# Tuning a minibinder against a bacterial CoA-binding protein

The starting design is an 89-residue helical minibinder that rests against its target, a bacterial CoA-binding protein, mainly through its third helix and the following loop. Every structure and every effect on binding here is computed by a predictive model rather than measured.

Target sequence: MNPTEYGLIAVVGVSDNASKYGYKIFRDLLKAGYPVKGVNPKGGFVLGNRLYPSLDEIEKRPDLVITVIPPDATVAVIEQCNKLGIKTVWMQPGSESPAALKKAKLYGIKTVTACFMVQKGVW

Starting binder: GREYSEEEIREADRVYEELEEIAEKNEGDPAKILKEFLKKLSKYSDEFVEYLLRYYGHDLFHPIIIYLKPSESISFYEKFLEEVRKARQ

Predicted starting complex, target first:
């Protein structure tokens, strides 16, 4: 089952601005049938889906986190993933940083620094 | 870090929107997007361009960098800043 292959996905950096890549990634994962939740500190709604202010507010723990946020913010997401026991983080290109990669390695969190959408054939 | 005035923040938002339009107009042509970004940003200070890259770069450059290797992606912004400085000449 391709849509459930990765479990519950959380996209960190979902925007209600349709021209931003956080919106486009979230939209196209939904369209492809992936179980996905969106995270934005401001909350809100996108395409009829609630955005969660933080990863820990998602009732089911995500199995995979995709970041599409500024590199400076990615370190905090790695810390949250460690706290929540999330073991895999996909950093979209431009969202990675040496500090985030170093911290993920320290915590035993598997990272991929590539476009999930391109690598999985969604785009 | 440095504090940015309300005016500097509004200018960054305006420039971001203009760059976003350039990227959408030239979707599928990353070389042209990059060329137009360099042309436009060469008119701004290094400090201003660094601000844009720090807060908007991950989104603005997505259509260019999603096809790069991870090693190229990590160093992309430093190399881009060097090219902006060269274009300012």
């Amino acid at each position: 089952m391709n849509p459930t292959e990765y479990g519950l996905i959380a996209v960190v950096g979902v925007s209600d601005n349709a021209s931003k890549y956080g919106y486009k990634i979230f939209r196209d994962l939904l369209k492809a049938g992936y179980p996905v939740k969106g995270v934005n500190p401001k909350g809100g709604f996108v395409l009829g889906n609630r955005l969660y202010p933080s990863l820990d507010e998602i009732e089911k723990r995500p199995d995979l986190v995709i970041t599409v946020i500024p590199p400076d913010a990615t370190v905090a997401v790695i810390e949250q993933c460690n706290k929540l026991g999330i073991k895999t983080v996909w950093m979209q290109p431009g969202s990675e940083s040496p500090a985030a990669l170093k911290k993920a390695k320290l915590y035993g969190i598997k990272t991929v620094t590539a476009c999930f959408m391109v690598q999985k054939g969604v785009w | 870090g440095r504090e940015y005035s309300e005016e500097e923040i509004r200018e960054a938002d305006r420039v971001y929107e203009e760059l976003e339009e350039i990227a959408e107009k030239n979707e599928g042509d990353p070389a042209k997007i990059l060329k137009e970004f360099l042309k436009k940003l060469s008119k701004y200070s290094d400090e201003f361009v660094e601000y844009l890259l720090r807060y908007y770069g991950h989104d603005l450059f997505h259509p260019i960098i999603i096809y790069l290797k991870p090693s190229e992606s990590i160093s992309f912004y430093e190399k881009f800043l060097e090219e902006v400085r060269k274009a300012r000449q």

On binder helix 3, His58, Asp59, His62 and Pro63 cover a target surface formed by Lys20, Tyr21, Val68 to Pro70, and Gln92 to Gly94. The binder's next loop reaches target Pro93, Glu96 and a hydrophobic patch of Cys115, Val118 and Trp123. On the flanks, binder Tyr16 and Glu20 meet target Lys20 and Ser19 respectively, and binder Tyr77 lies against target Gly94.

All mutations are in the binder. Each round builds on the running best, which is initially the starting design.

## Round 1: p.Glu24Pro/p.His62Arg

Binder Glu24 grazes target Ser19 and Lys24, while His62 rests against target Tyr21 and hydrogen-bonds to Gln92. The binder is modified through p.Glu24Pro/p.His62Arg, and its predicted affinity falls. No reliable binding arrangement emerges. Proline may disrupt helix 1 and arginine may crowd the interface, but their effects cannot be separated.

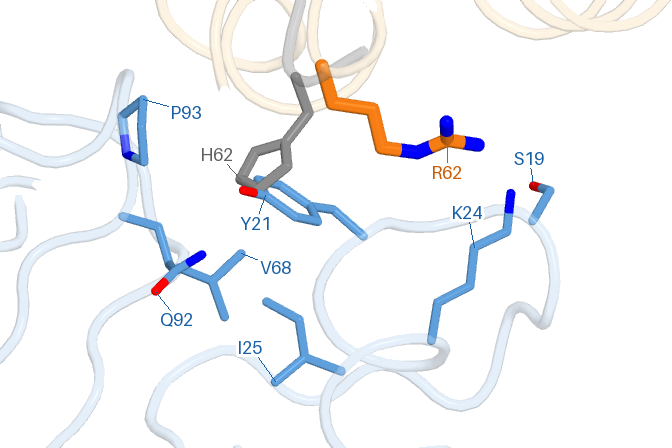
The p.His62Arg site is shown with the old side chain in gray, the new one in orange, and target residues including Tyr21 and Gln92 in blue. These views use one predicted model apiece and draw its polar contacts as dashes; the text counts only contacts that most of the models share.

## Round 2: p.Asp59Met

Binder Asp59 lies against target Lys20 and hydrogen-bonds to the backbone of Tyr21. Swapped into the running best, p.Asp59Met impairs predicted binding. The binder cannot be placed with confidence, plausibly because methionine is a poor substitute for a carboxylate accepting a backbone hydrogen bond.

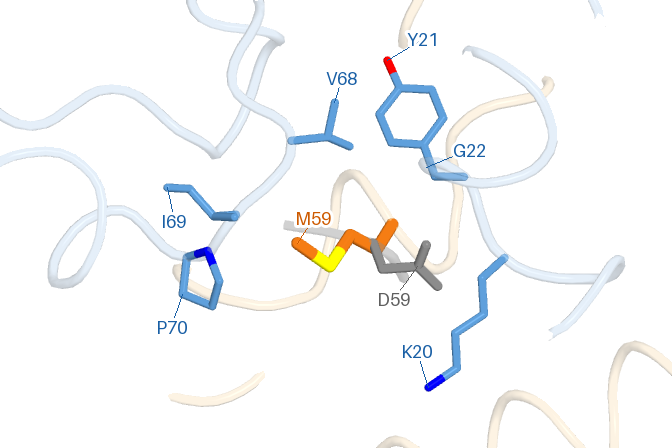
The p.Asp59Met site is shown with target Lys20, Tyr21 and Gly22.

## Round 3: p.Asp59Tyr

The same aspartate, beside target Lys20 and Tyr21, becomes aromatic. The p.Asp59Tyr variant is expected to lose affinity. Its placement is uncertain, and the ring is probably too bulky to approach the target backbone as aspartate does.

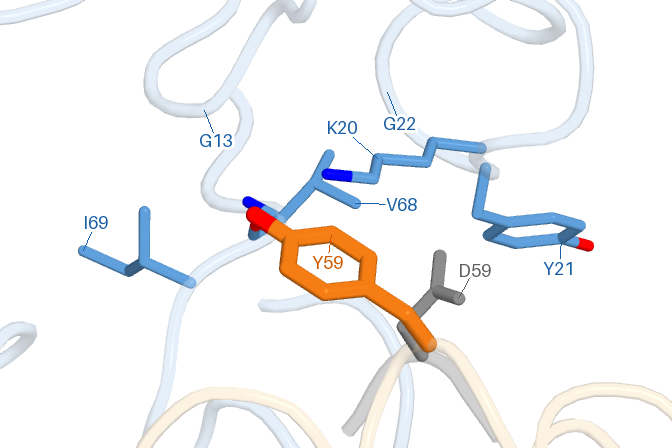
Target Lys20, Tyr21 and Val68 appear around p.Asp59Tyr.

## Round 4: p.Glu20Asp

Binder Glu20, on helix 1, touches and hydrogen-bonds to target Ser19. With p.Glu20Asp in place, modelled binding stays about level. The shorter acid gives up the packing but keeps the hydrogen bond, suggesting that reach is not critical here. The mutation is not carried forward.

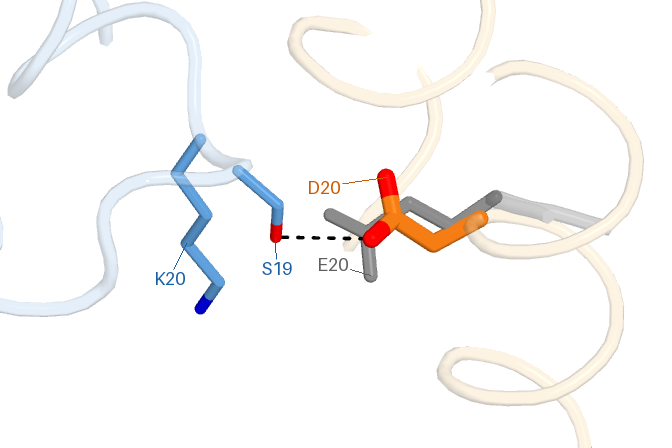
The p.Glu20Asp site is shown with target Ser19 and Lys20.

## Round 5: p.Asp59Val

Valine replaces the aspartate that bonds to the target's Tyr21 backbone. The computed interaction of the p.Asp59Val variant loses strength against the running best. No dependable pose results. Valine is compact but cannot accept a hydrogen bond with its side chain, so bulk alone seems not to explain this position's sensitivity.

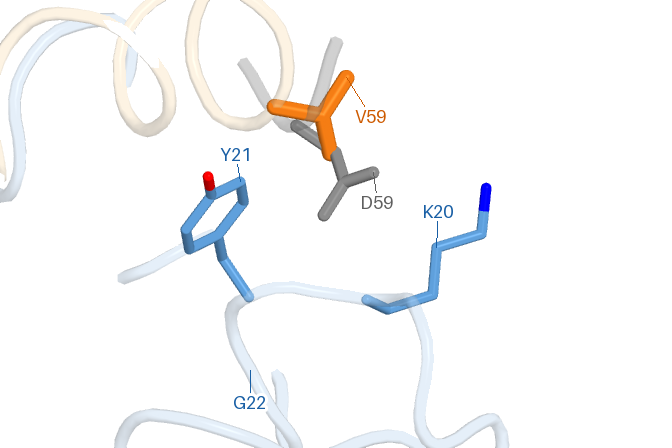
Target Lys20, Tyr21 and Gly22 appear beside p.Asp59Val.

## Round 6: p.Tyr55Asn/p.Ser75Thr

Binder Tyr55, on helix 3, only brushes target Pro70, and loop residue Ser75 has no consistent partner. The binder is modified through p.Tyr55Asn/p.Ser75Thr, and its predicted affinity holds roughly steady. Both new residues remain peripheral, which probably explains the tolerance, although binder Glu20 loses its packing against target Ser19. Neither mutation is kept.

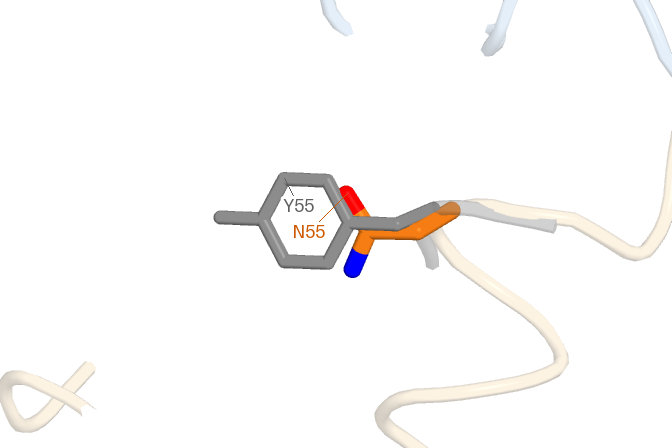
The p.Tyr55Asn site has no target residue close enough to draw.

## Round 7: p.Ser73Asp

Binder Ser73, in the loop, hydrogen-bonds to target Glu96. Swapped into the running best, p.Ser73Asp leaves predicted binding essentially unaltered and is not kept.

Asp73 finds no lasting partner, and packing is lost at target Ser19, Gln92 and Cys115. In possible compensation, binder Tyr16 bonds to target Lys20 and binder Phe61 settles against target Pro93 and Gly94.

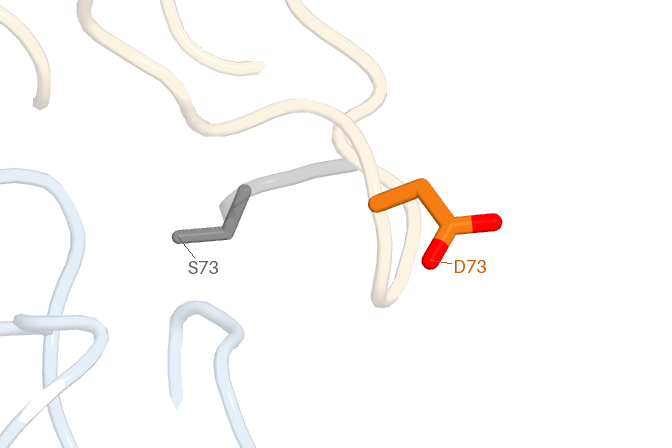
The p.Ser73Asp site is shown with the old binder laid onto the new pose and no target residue within drawing range.

## Round 8: p.Glu20Asp/p.Asp59Ser

Binder Glu20 bonds to target Ser19, and Asp59 to the target's Tyr21 backbone. The p.Glu20Asp/p.Asp59Ser variant is predicted to lose affinity. It has no trustworthy placement. Since p.Glu20Asp alone is neutral, suspicion falls on serine, which is polar but lacks aspartate's reach and charge.

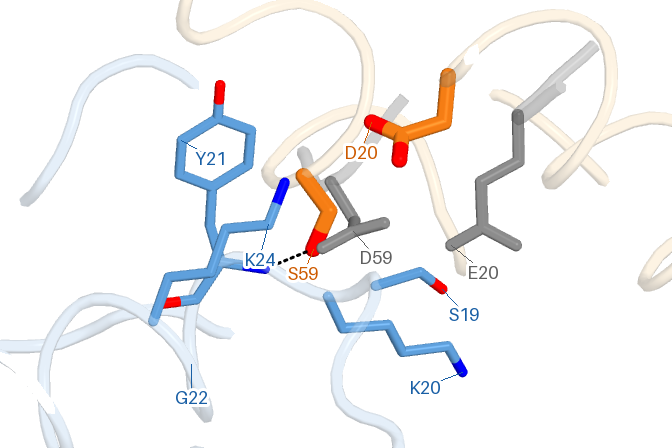
The p.Glu20Asp/p.Asp59Ser sites are shown with target Ser19, Lys20 and Tyr21.

## Round 9: p.His58Tyr

Binder His58 nestles against target Val68, Ile69, Pro70 and Gly94. With p.His58Tyr in place, computed binding falls. The geometry of the complex becomes uncertain, perhaps because this recess cannot accommodate the longer side chain.

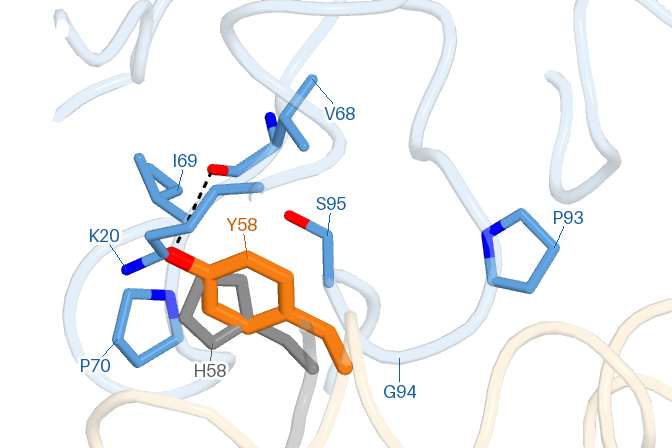
Target Val68, Ile69, Pro70 and Gly94 appear around p.His58Tyr.

## Round 10: p.Arg54Tyr/p.Asp59His

On helix 3, binder Arg54 skims target Pro70, Pro71 and Asp72, while Asp59 engages target Lys20 and Tyr21. The modelled interaction of the p.Arg54Tyr/p.Asp59His variant loses strength against the running best. No convincing pose appears. Losing the aspartate could account for this, though neither mutation is tested alone.

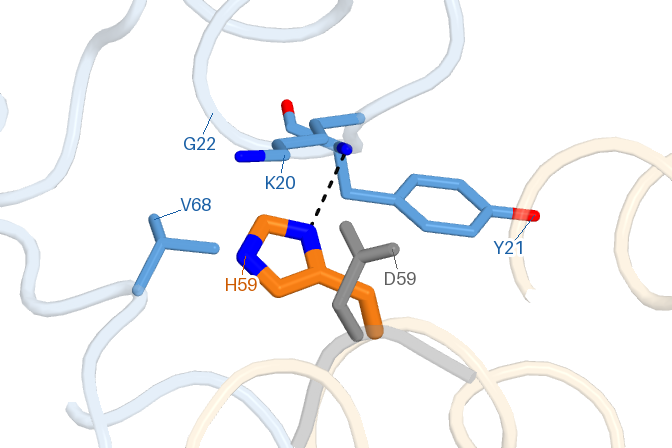
The p.Asp59His site is shown with target Lys20, Tyr21, Gly22 and Val68.

## Round 11: p.Glu20Asn

The glutamate contacting target Ser19 becomes a neutral amide. The binder is modified through p.Glu20Asn, and its expected affinity holds about steady. Asn20 keeps the hydrogen bond, so negative charge appears unnecessary there. The starting design remains the running best.

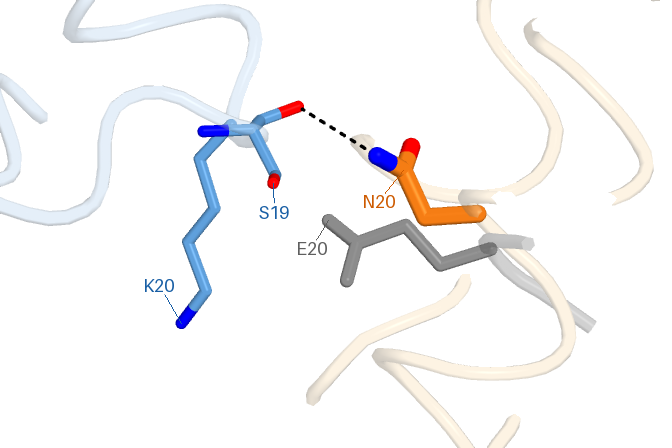
Target Ser19 and Lys20 appear beside p.Glu20Asn.

## Round 12: p.His62Val

Binder His62 touches target Tyr21 and Gln92, hydrogen-bonding to the latter. Swapped into the running best, p.His62Val impairs predicted binding. The binder no longer docks reliably. Valine offers neither a flat ring nor polar side-chain atoms, and either loss could matter.

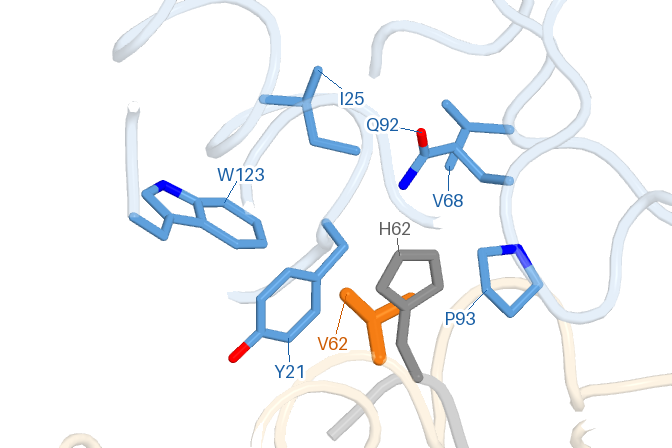
The p.His62Val site is shown with target Tyr21, Gln92 and Pro93.

## Round 13: p.Ile65Ala

Binder Ile65, in the loop just past helix 3, leans on target Pro93. The p.Ile65Ala variant is predicted to gain a great deal of affinity and becomes the running best.

Ala65 still touches Pro93. On helix 1, binder Tyr16 now contacts target Ser19 and bonds to its backbone, while Glu17 takes over from Glu20 in bonding to that serine. Binder His58 loses contact with target Val68. The smaller side chain may let the whole binder seat itself better, with effects well beyond the mutation.

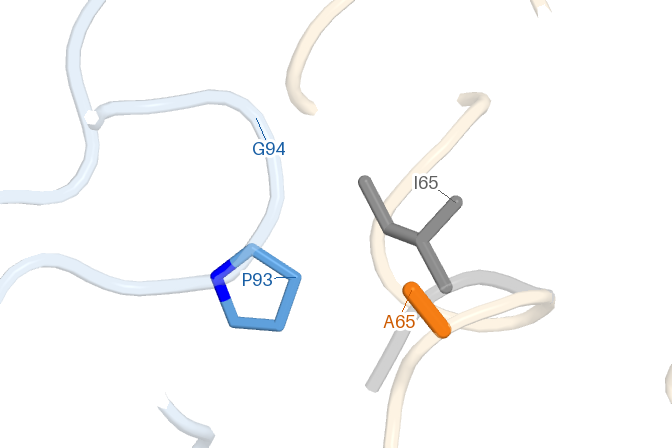
Target Pro93 and Gly94 appear beside p.Ile65Ala.

## Round 14: p.Ser73Asn

In the Ala65 design, binder Ser73 still bonds to target Glu96. With p.Ser73Asn in place, modelled binding falls sharply.

Asn73 has no stable contact and the binder shifts: His58 gains target Ser95, but Tyr16 lets go of target Ser19 and Lys20. Aspartate also breaks the Glu96 bond, without penalty in the starting design, so the shift seems a likelier cause than that bond's loss.

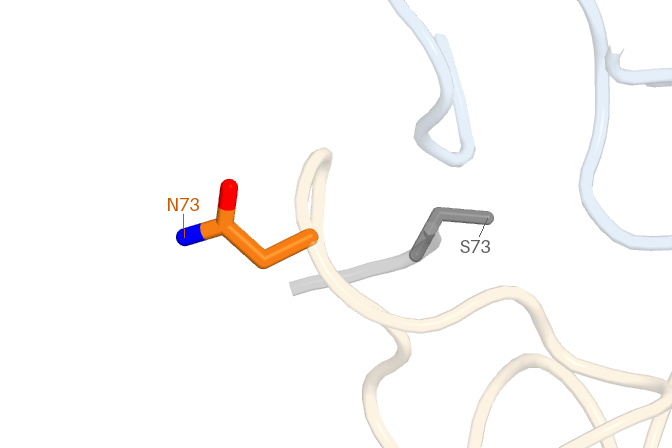
The p.Ser73Asn site is shown with the old binder overlaid on the new pose and no target residue near enough to draw.

## Round 15: p.Pro63Ser

Binder Pro63, late in helix 3, sits against target Tyr21. The computed interaction of the p.Pro63Ser variant gains strength over the running best, and the mutation is carried forward.

Ser63 retains the Tyr21 contact, while binder Tyr67 leaves target Val118 and binder Ser73 loses its bond to target Glu96. These contacts do not explain the gain.

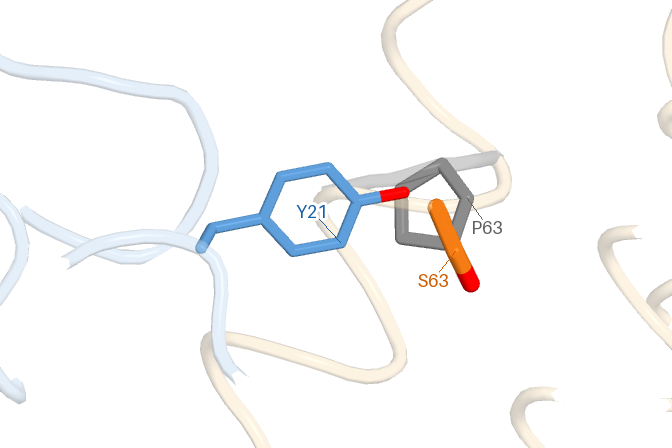
The p.Pro63Ser site is shown with target Tyr21.

## Round 16: p.Asp59Tyr/p.Glu78Asp

Binder Asp59 now forms a salt bridge with target Lys20 alongside its Tyr21 backbone bond. Glu78, on helix 4, grazes target Pro98. The binder is modified through p.Asp59Tyr/p.Glu78Asp, and its predicted affinity falls.

Tyr59 touches Lys20 and Tyr21 but makes neither polar interaction, and Asp78 has no regular partner. Round 3 suggests that the tyrosine is responsible, though Asp78 may contribute.

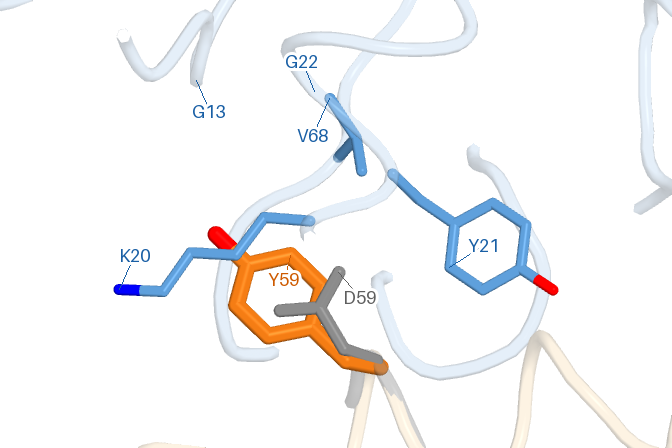
Target Lys20, Tyr21 and Gly22 appear around p.Asp59Tyr.

## Round 17: p.Ser63Pro/p.Phe76Tyr

Binder Ser63 touches target Tyr21, whereas Phe76, on helix 4, makes no persistent target contact. Swapped into the running best, p.Ser63Pro/p.Phe76Tyr boosts predicted binding, and both mutations are kept.

The restored proline still meets Tyr21, and Tyr76 bonds through its backbone to target Glu96. Binder Tyr67 regains target Val118 and binder Pro70 reaches target Ala114, while His62 loses its bond to target Gln92.

This design differs from the round 13 design only by Tyr76, so tyrosine appears helpful when Pro63 is present. Because the new bond uses the backbone, the added hydroxyl probably acts indirectly.

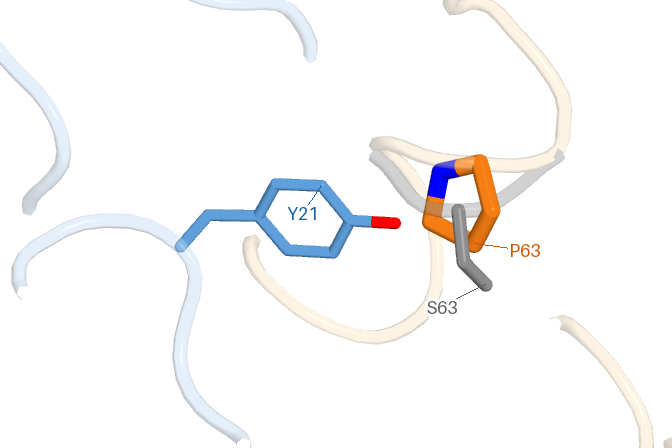
The p.Ser63Pro site is shown with target Tyr21.

## Round 18: p.Ser42Ala

Binder Ser42, on helix 2, has no sustained contact with the target. The p.Ser42Ala variant is expected to lose affinity by a wide margin.

Ala42 has no such contact either, yet the pose moves. Binder Tyr16 trades its Ser19 backbone bond and its packing for a bond to target Lys20, while binder Glu20 and His62 regain bonds to target Ser19 and Gln92. The contacts do not reveal why this mutation moves the binder.

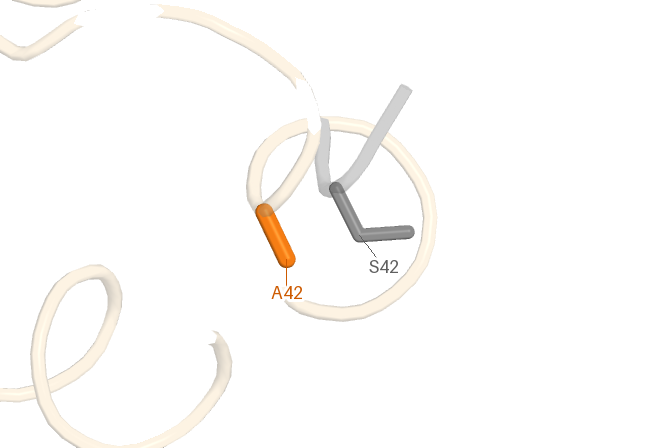
The p.Ser42Ala site is shown with the old binder superimposed on the new pose and no target residue in drawing range.

## Round 19: p.His62Gln/p.Ser75Thr

Binder His62 now lies among target Tyr21, Gln92, Pro93 and Cys115, and Ser75 touches target Pro98. With p.His62Gln/p.Ser75Thr in place, computed binding falls.

Gln62 bonds to Gln92 and the Pro93 backbone but stays packed only against Tyr21. Thr75 spreads across target Glu96, Ser97 and Pro98. The extra hydrogen bonds may not repay the loss of the ring's fit, although the mutations are not separated here.

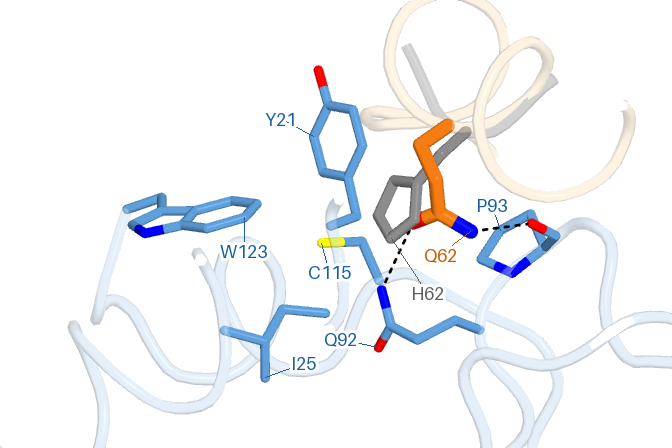
Target Tyr21, Gln92, Pro93 and Cys115 appear around p.His62Gln.

## The final design and what the target wants

The overall best is the round 17 design, which carries p.Ile65Ala/p.Phe76Tyr relative to the start. It is predicted to bind far better, with a confidently modelled interface.

Final binder: GREYSEEEIREADRVYEELEEIAEKNEGDPAKILKEFLKKLSKYSDEFVEYLLRYYGHDLFHPIAIYLKPSESISYYEKFLEEVRKARQ

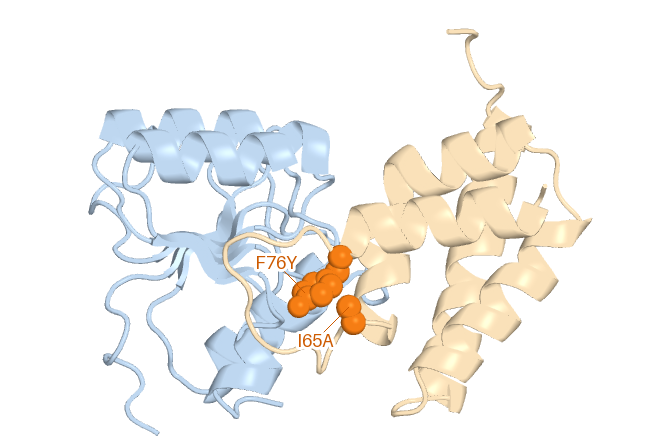
The final complex is shown with the target in pale blue, the binder in pale orange, and the side chains that differ from the start as orange spheres.

The predictions favor keeping the center of binder helix 3 intact. Position 59 wants aspartate, whose short carboxylate engages both target Lys20 and the Tyr21 backbone; every variant replacing it fares worse. Histidine is favored at 58, against target Val68 to Pro70 and Gly94, and at 62, among target Tyr21, Gln92, Pro93 and Cys115.

Around that center, they favor a small alanine at binder position 65, facing target Pro93, and tyrosine at 76, near target Glu96. Position 63 accepts proline or serine, and position 20 tolerates aspartate or asparagine, at least in the starting design. Binder Ile66 and Tyr67 cover the target's hydrophobic patch around Val118, though neither is varied.

The predictions argue against replacing the central aspartate or histidines, and against alanine at 42 or asparagine at 73. Those last two large losses both accompany a shift that pulls binder Tyr16 off target Ser19, so even a mutation away from the center should be judged by how the whole binder sits.